Substitutions in an antibody Fv against a DsrE family protein

The target is a DsrE family protein from Halobacteria, possibly a single domain, whose residues carry no prefix: MAKHAFLLLSSPETPGKFANPLTYARQLDEAGHQVAVYFDGAATYWFDGIEDHPEPAVRAYEDAKELGLIAGVCDHCATFKGVADAVEAEGFEIQGTEHAPDVAGLVDDGYELHIV

The starting Fv has heavy (H:) and light (L:) chains, each numbered sequentially: VH: EVQLQESGPSLVKPSQTLSLTCSVTGDSVTRRLNSWIRKFPGNKLEYMGYIFINGITYYHPSLKSRISITRDTSKNQHYLQLSSVTTEDTATYYCANGLTQYWGEGTLVTVSA VL: DIVLTQSPATLSVTPGDSVSLSCRASQSISTRLHWYQQKSHESPRLLIKYASTLESGIPSRFSGSGSGTDFTLSINSVETEDFGMYFCQQAYRFPLTFGGGTKLEIK

Folding the sequences together gives this model.
């Protein structure tokens, strides 16, 4: 069993940078690996009109979410970008913590980081 | 295949704390999100909340003041605690792996004087 | 909270009949709706996800359709093992909510 963290940083205007890593996360989970997905930086704009993104990316997101593989959304970024309410509607708590995700904690816990 | 089994008391008195255990086999309790759902008499289902793989929780707003979901990774279990129960908390309680993906067998809890 | 209204509450049929079960949402939920079957003394089983995607291992006589606010679960040629409760669930917005259920029973 390996540990993999996917840190999504790219704007949703590049939908392959969502569809592909979310699909990889599901595949690694199905193979028995530990996975966590984080929405950070510009990727938090994903939550502004989720249904407007291309269907393959939306489906990949929904599959990963239903399995509970999405570990967090950057609270600071979501608040700054005005999408905090949309993030909470998806079931992710906005806690106001700094530097989400905790990258040092992930590395200390043995995660390999994948920055997209 | 992940398997889930609820356990705990079948009868709880009003004002007490309801405590239930979900035992997970066939997978680690930390590999996926784990949820609690309950079904009231009359077939009303309520999603109560979850504990995520990193320990962060979500609780239904109507339960937030009385609910606690925790886990013990060494025992491969997660737990539901619901404080200050009333007869309206009488329900069958299910644990689930994923938001609503794989359900346990359920355990009926009756709240009665 | 998003309210899901299922109809009819009870549907009495003979094995071999084809039936449709309705779920209506109080606001648009796109296609983010799931269908579950729960037989007596069993836990719910996922049948259909995202309105129309058949879950692995579910017989092809089950199908789902709809988007927005109106959704239908169809069973082509009901079999005796199909009797029980059917629930819809929206996955669009937390708190996640369920419909009140439709009981499918033998006539």
């Amino acid at each position: 069993m390996a540990k993999h963290a996917f840190l999504l940083l790219s704007s949703p205007e590049t939908p392959g940078k969502f569809a592909n890593p979310l699909t990889y996360a599901r595949q690694l989970d199905e193979a028995g690996h530990q996975v966590a997905v984080y929405f950070d930086g510009a990727a938090t704009y994903w939550f502004d009109g989720i249904e407007d993104h291309p269907e393959p990316a939306v489906r990949a997101y929904e599959d990963a979410k239903e399995l509970g593989l999405i570990a967090g959304v950057c609270d600071h970024c979501a608040t700054f970008k005005g999408v905090a309410d949309a993030v909470e509607a998806e079931g992710f708590e906005i806690q106001g913590t700094e530097h989400a995700p905790d990258v040092a904690g992930l590395v200390d816990d043995g995660y390999e980081l994948h920055i997209v | 295949e992940v398997q889930l089994q609820e356990s705990g008391p079948s009868l709880v008195k009003p004002s007490q704390t309801l405590s239930l255990t979900c035992s997970v086999t066939g997978d680690s309790v930390t590999r996926r999100l784990n949820s609690w759902i309950r079904k009231f008499p009359g077939n009303k289902l309520e999603y109560m909340g979850y504990i995520f793989i990193n320990g962060i929780t979500y609780y239904h707003p109507s339960l937030k003041s009385r609910i606690s979901i925790t886990r013990d990774t060494s025992k491969n279990q997660h737990y539901l605690q619901l404080s200050s129960v009333t007869t309206e908390d009488t329900a069958t309680y299910y644990c689930a792996n994923g938001l609503t993906q794989y359900w346990g067998e359920g355990t009926l809890v009756t709240v009665s004087a | 909270d998003i309210v899901l209204t299922q109809s009819p509450a009870t549907l009495s049929v003979t094995p071999g009949d084809s039936v449709s079960l309705s779920c209506r949402a109080s606001q648009s939920i796109s296609t983010r709706l799931h269908w579950y079957q729960q037989k007596s003394h069993e836990s719910p089983r996922l049948l259909i996800k995202y309105a129309s995607t058949l879950e692995s291992g579910i017989p092809s006589r089950f199908s789902g359709s709809g988007s927005g606010t109106d959704f239908t679960l169809s069973i082509n040629s009901v079999e005796t093992e199909d009797f029980g409760m059917y629930f819809c669930q929206q996955a669009y917005r937390f708190p996640l909510t369920f419909g009140g259920g439709t009981k499918l029973e033998i006539k």

All structures and outcomes here come from computational prediction, not from laboratory measurement.

1. Problem: What does H:Thr30Tyr, in CDR-H1, do to the starting design? Solution: Predicted binding is far weaker. The threonine's backbone hydrogen bonds to Gln34 on a target strand, whereas the variant cannot be placed reliably. A bulky ring may disturb this close approach. The starting design remains the template, meaning the best design so far.

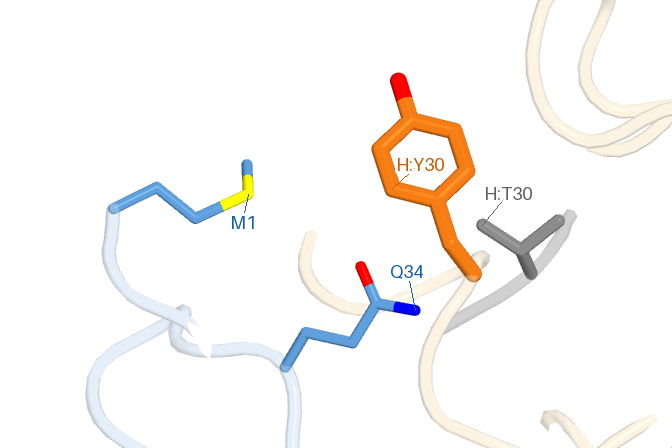
H:Thr30Tyr near Met1 and Gln34, with the old side chain gray, the new one orange and target residues blue. These views use one predicted model apiece and draw its polar contacts as dashes; the text follows the consensus of the predictions, so the two can differ.

2. Problem: How does the template respond to H:Ile53Leu/H:Gly98Asp, in CDR-H2 and CDR-H3? Solution: The pair is predicted to destabilize the complex greatly. H:Ile53 rests against Ala36, and H:Gly98 grazes Glu66 and Leu67. The variant has no dependable binding mode. Aspartate could crowd the site or repel Glu66, but neither substitution can be blamed alone.

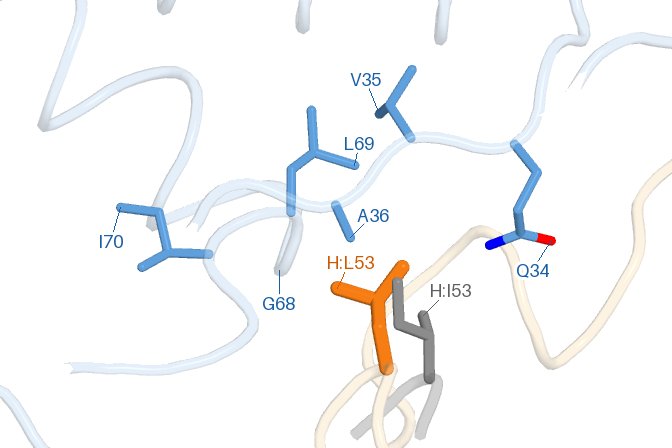
H:Ile53Leu overlaid on the template's pose, near Gln34 to Ala36 and Gly68 to Ile70.

3. Problem: What follows from H:Arg32Asn in CDR-H1? Solution: Predicted binding is much weaker. The arginine lies against Asp29 and forms a salt bridge with it; with asparagine, the binder's position becomes uncertain. The shorter, neutral side chain cannot supply that charge pair, which probably helps anchor the loop.

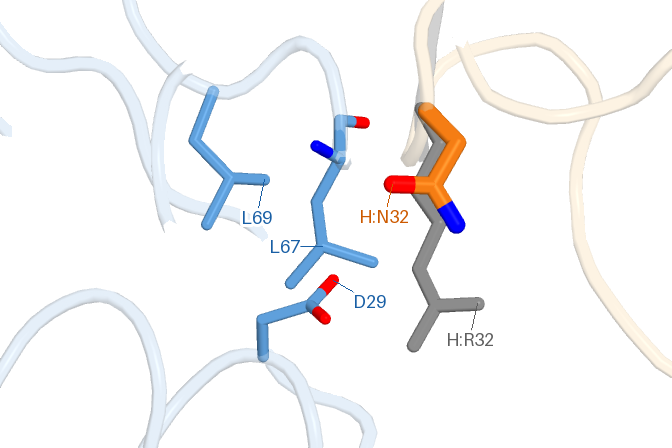
H:Arg32Asn overlaid on the template's pose, near Asp29, Leu67 and Leu69.

4. Problem: How does H:Ile56Lys, in CDR-H2, fare? Solution: Predicted binding is stronger. Isoleucine makes no consistent target contact, while lysine reaches Glu98 and forms a salt bridge. A long, positive side chain appears to suit this acidic edge of the site. The variant becomes the template.

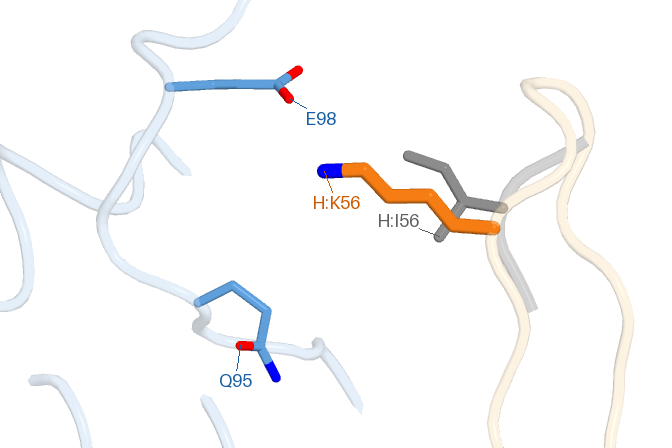
H:Ile56Lys with target residues Gln95 and Glu98.

5. Problem: What is the effect of H:Leu33Phe/H:Asn54Ser, in CDR-H1 and CDR-H2? Solution: A large destabilization is predicted. H:Leu33 sits against Gly68, and H:Asn54 hydrogen bonds to the Ala71 backbone. The variant yields no trustworthy placement. Phenylalanine may be too large or serine too short, and the trial cannot distinguish these possibilities.

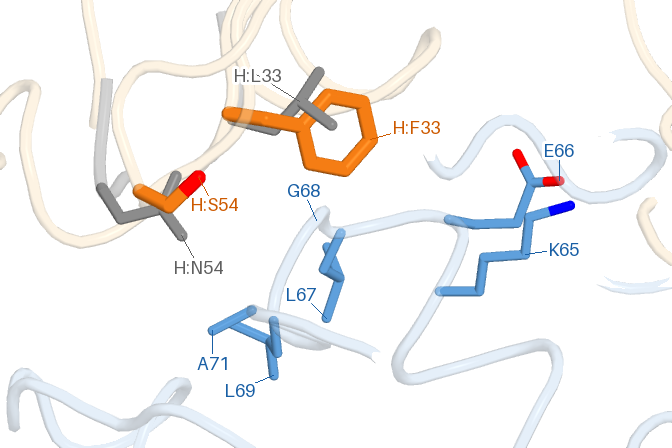
H:Leu33Phe/H:Asn54Ser overlaid on the template's pose, near Lys65 to Leu69 and Ala71.

6. Problem: What happens with H:Gln101Leu/L:Tyr92Lys, in CDR-H3 and CDR-L3? Solution: Together they are predicted to stabilize the complex. Leucine gives up glutamine's hydrogen bond to Glu66 but keeps touching that residue and adds nonpolar contact with Leu67. L:Tyr92 only skims Glu51, Ala89 and Glu90, whereas lysine lies along Glu51 and forms a salt bridge. Either change could help, and both enter the template.

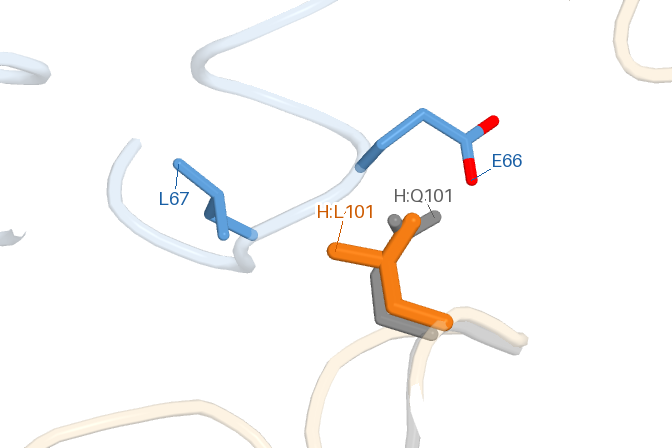
H:Gln101Leu beside Glu66 and Leu67.

7. Problem: How does H:Phe52Gln/L:Glu55Met, in CDR-H2 and CDR-L2, affect the complex? Solution: Predicted binding is stronger. Phenylalanine covers the target loop from Gly68 to Ala71; glutamine keeps the Ala71 contact and hydrogen bonds to the Ile70 backbone. Exposed backbone may favor a polar partner. Neither residue at L:55 contacts the target consistently, though removing a negative charge could help against an acidic protein. Credit cannot be divided, and both are carried forward.

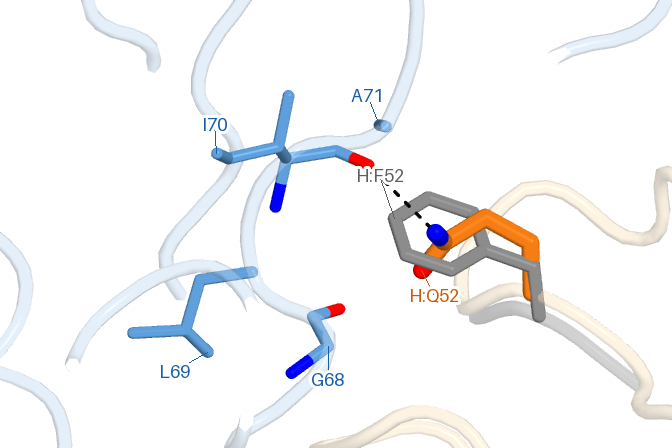
H:Phe52Gln with Gly68, Leu69, Ile70 and Ala71.

8. Problem: What does H:Leu101Ile do in CDR-H3? Solution: Predicted binding is essentially unchanged. Both isomers nestle against Glu66 and Leu67, suggesting that this spot accepts either branching pattern in a medium-sized nonpolar side chain. The template keeps leucine.

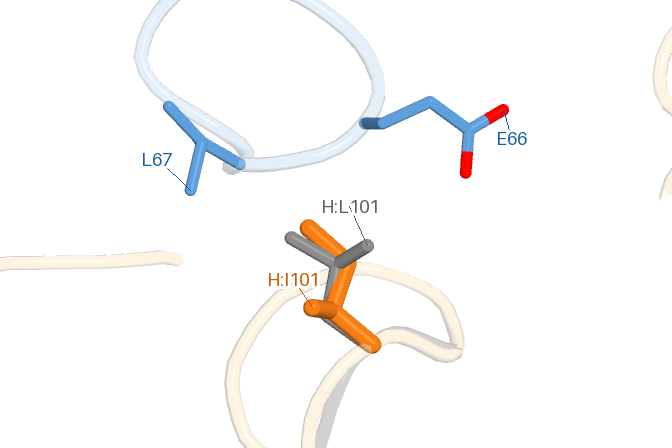
H:Leu101Ile beside Glu66 and Leu67.

9. Problem: How does the design fare with H:Tyr58Leu/L:Thr31Glu, in CDR-H2 and CDR-L1? Solution: Predicted binding is weaker. Leucine touches Gly91, as tyrosine does. Threonine only brushes Arg59, while glutamate forms a salt bridge with it but also comes near the target's Glu55. Elsewhere, H:Gln52 loses contact with Ala71, and L:Phe94 with Ala89 and Glu90. Repulsion or the missing ring may outweigh the new charge pair.

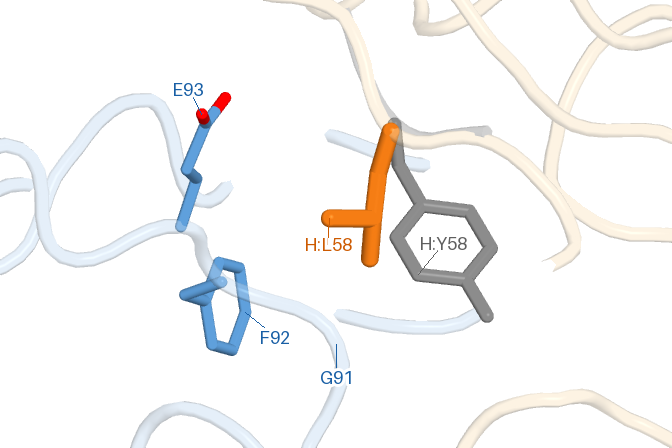
H:Tyr58Leu with Gly91, Phe92 and Glu93.

10. Problem: What comes of H:Leu33Ser/L:Thr31Val, in CDR-H1 and CDR-L1? Solution: The pair is predicted to destabilize the complex. Serine trades leucine's nonpolar contact with Gly68 for a hydrogen bond to its backbone, and valine loses threonine's faint touch on Arg59. H:Arg31 and H:Arg32 also stop lying against Asp29. Leucine may be the size that seats CDR-H1 well, although neither substitution at H:33 is tested alone.

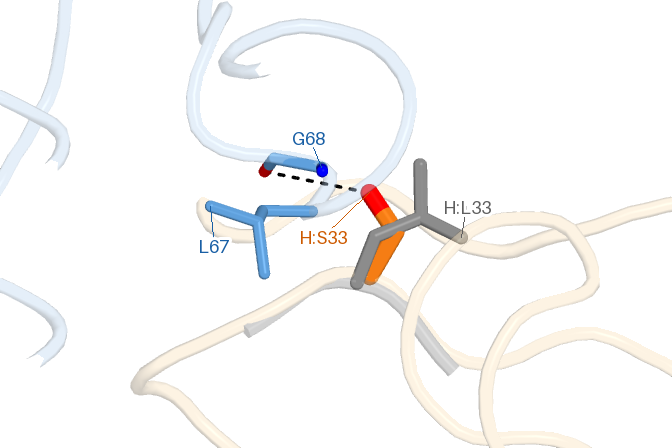
H:Leu33Ser beside Leu67 and Gly68.

11. Problem: What is the result of H:Leu101Arg/L:Phe94Leu, in CDR-H3 and CDR-L3? Solution: Predicted binding is far weaker. Arginine keeps the Leu67 contact but loses Glu66, forming no salt bridge despite the opposite charge. L:Phe94 spans Ala89, Glu90 and Gly91, with a backbone hydrogen bond to Ala89; leucine retains only the Glu90 contact. H:Gln52 also loses its bond to Ile70. Both sites seem to fit less well, in unknown proportion.

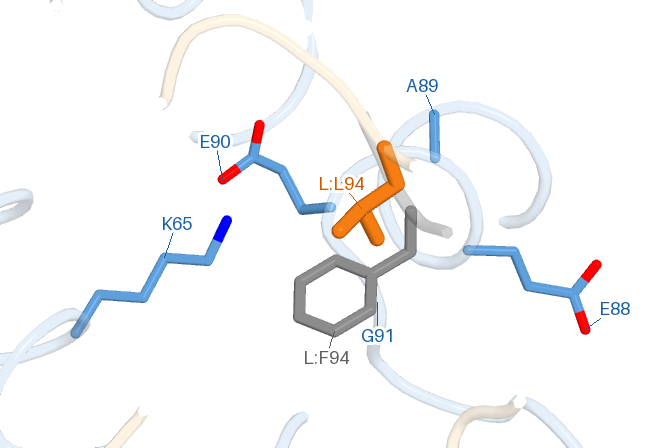
L:Phe94Leu with Lys65 and Glu88 to Gly91.

12. Problem: How does H:Gly98Tyr, in CDR-H3, change the complex? Solution: It is predicted to destabilize the complex greatly. Glycine hardly meets Glu66 and Leu67, while tyrosine presses against Leu67. L:Lys49 gains a salt bridge to Glu66, but H:Arg31 and H:Arg32 lose their packing against Asp29, and H:Arg32 leaves Leu67. The ring probably displaces these neighbors.

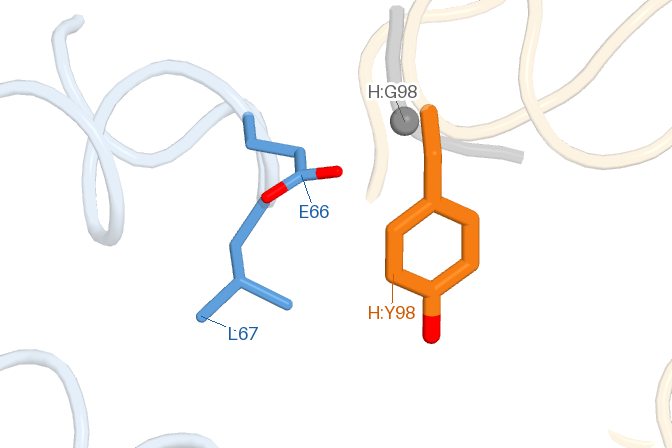
H:Gly98Tyr beside Glu66 and Leu67.

13. Problem: What about H:Gly98Thr at the same position? Solution: Predicted binding is weaker, though less so than with tyrosine. Threonine also touches Leu67, but H:Leu101 loses that contact, and the CDR-H1 arginines again lose their packing against Asp29. Even a modest side chain seems to intrude where glycine leaves room, consistent with the aspartate variant in trial 2.

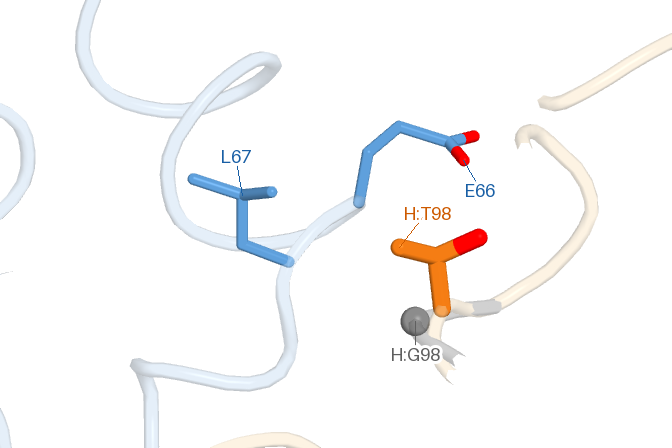
H:Gly98Thr beside Glu66 and Leu67.

14. Problem: How does H:Gln52Trp/H:Thr100Arg, in CDR-H2 and CDR-H3, fare? Solution: Predicted binding is much weaker. Tryptophan touches Gly68, Ile70 and Phe92 but lacks glutamine's hydrogen bond to Ile70. Arginine turns threonine's marginal contact with Glu66 into a salt bridge. Meanwhile, H:Leu99 leaves Lys65, and the CDR-H1 arginines no longer lie against Asp29. The added bulk at either site may push established contacts apart.

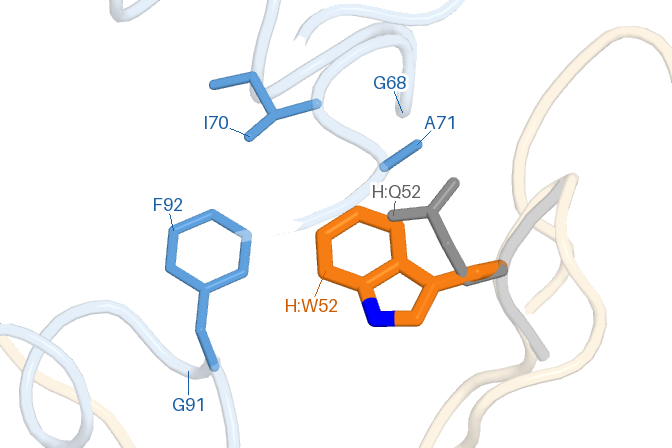
H:Gln52Trp with Gly68, Ile70, Ala71, Gly91 and Phe92.

15. Problem: What does L:Phe94Tyr do in CDR-L3? Solution: It is predicted to destabilize the complex. Tyrosine preserves phenylalanine's contacts from Ala89 to Gly91, including the backbone hydrogen bond, and also reaches Lys65. However, H:Gln52 loses its hold on Ile70 and Ala71, and H:Arg32 its packing against Asp29. The local contacts do not explain the loss; the hydroxyl may shift how the Fv sits.

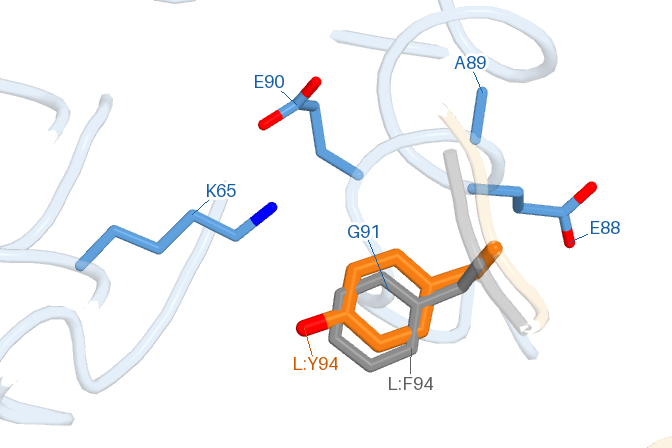
L:Phe94Tyr with Lys65 and Glu88 to Gly91.

16. Problem: What is the effect of H:Gly98Tyr/L:Lys92Arg, in CDR-H3 and CDR-L3? Solution: Predicted binding is far weaker. Arginine keeps lysine's salt bridge to Glu51 and adds one to Glu90. Tyrosine lodges against Lys65 and Leu67, and CDR-H1 again loses packing against Asp29 and Leu67. Tyrosine alone causes a large predicted loss in trial 12, so arginine offers no rescue, and its own effect remains unclear.

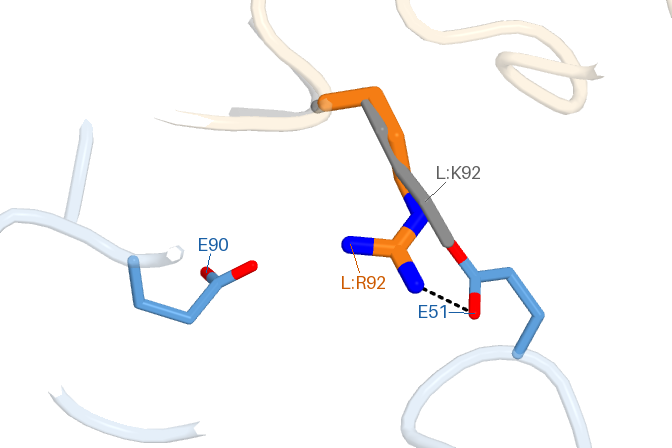
L:Lys92Arg with Glu51 and Glu90.

17. Problem: What follows from L:Arg32Asp in CDR-L1? Solution: Predicted binding is weaker. Although close to the positive Lys65, arginine forms salt bridges with Glu51, Glu62 and Glu90. Aspartate loses these and puts a negative charge near Glu62. L:Ser30 also leaves Glu51, and L:Tyr50 loses its hydrogen bonds to Asp63. This acidic cluster appears to call for a positive partner.

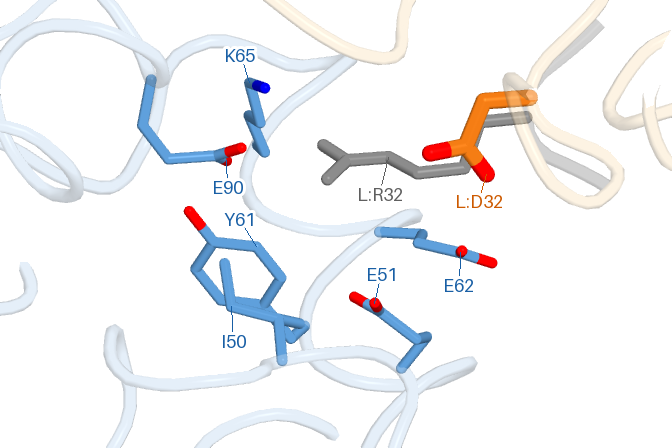
L:Arg32Asp with Ile50, Glu51, Tyr61, Glu62, Lys65 and Glu90.

The best design overall is the template from trial 7, carrying H:Phe52Gln/H:Ile56Lys/H:Gln101Leu/L:Glu55Met/L:Tyr92Lys. Its interface is modelled with confidence, and its predicted binding is far stronger than that of the starting design.

Its sequence is: VH: EVQLQESGPSLVKPSQTLSLTCSVTGDSVTRRLNSWIRKFPGNKLEYMGYIQINGKTYYHPSLKSRISITRDTSKNQHYLQLSSVTTEDTATYYCANGLTLYWGEGTLVTVSA VL: DIVLTQSPATLSVTPGDSVSLSCRASQSISTRLHWYQQKSHESPRLLIKYASTLMSGIPSRFSGSGSGTDFTLSINSVETEDFGMYFCQQAKRFPLTFGGGTKLEIK

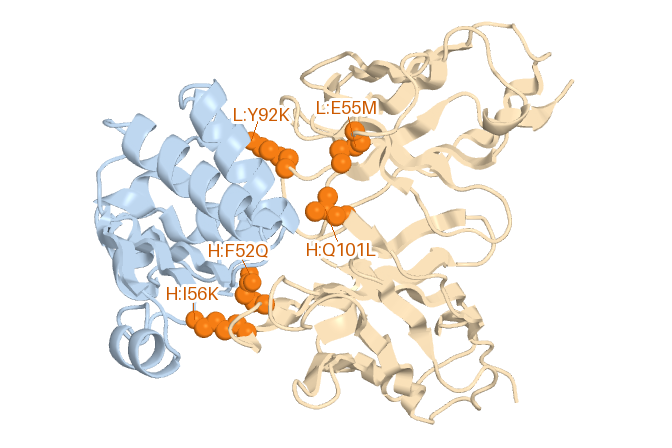
The final complex, with the target pale blue, the binder pale orange and side chains that differ from the start as orange spheres.

The predictions favor long, positive side chains facing the target's acidic patches: H:Arg31 and H:Arg32 at Asp29, L:Arg32 among Glu51, Glu62 and Glu90, and L:Lys92 at Glu51. Lysine is also favored at H:56, though its Glu98 salt bridge is not a consistent feature of the final model.

Exposed target backbone is met by hydrogen bonds from H:Thr30 to Gln34, H:Gln52 to Ile70, H:Asn54 to Ala71 and H:Tyr50 to Gly91. L:Tyr50 and L:His34 add polar contacts along the helix from Glu62 to Glu66. Nonpolar contacts come from H:Leu33 at Gly68, H:Ile53 at Ala36, H:Leu99 at Lys65 and Glu66, leucine or isoleucine at H:101 beside Leu67, and L:Phe94 across Ala89 to Gly91.

The predictions argue against replacing H:Gly98 or L:Phe94, putting a bulky ring at H:30, and removing the positive charge at H:32 or L:32. They favor a new salt bridge or contact only when the surrounding interface stays in place.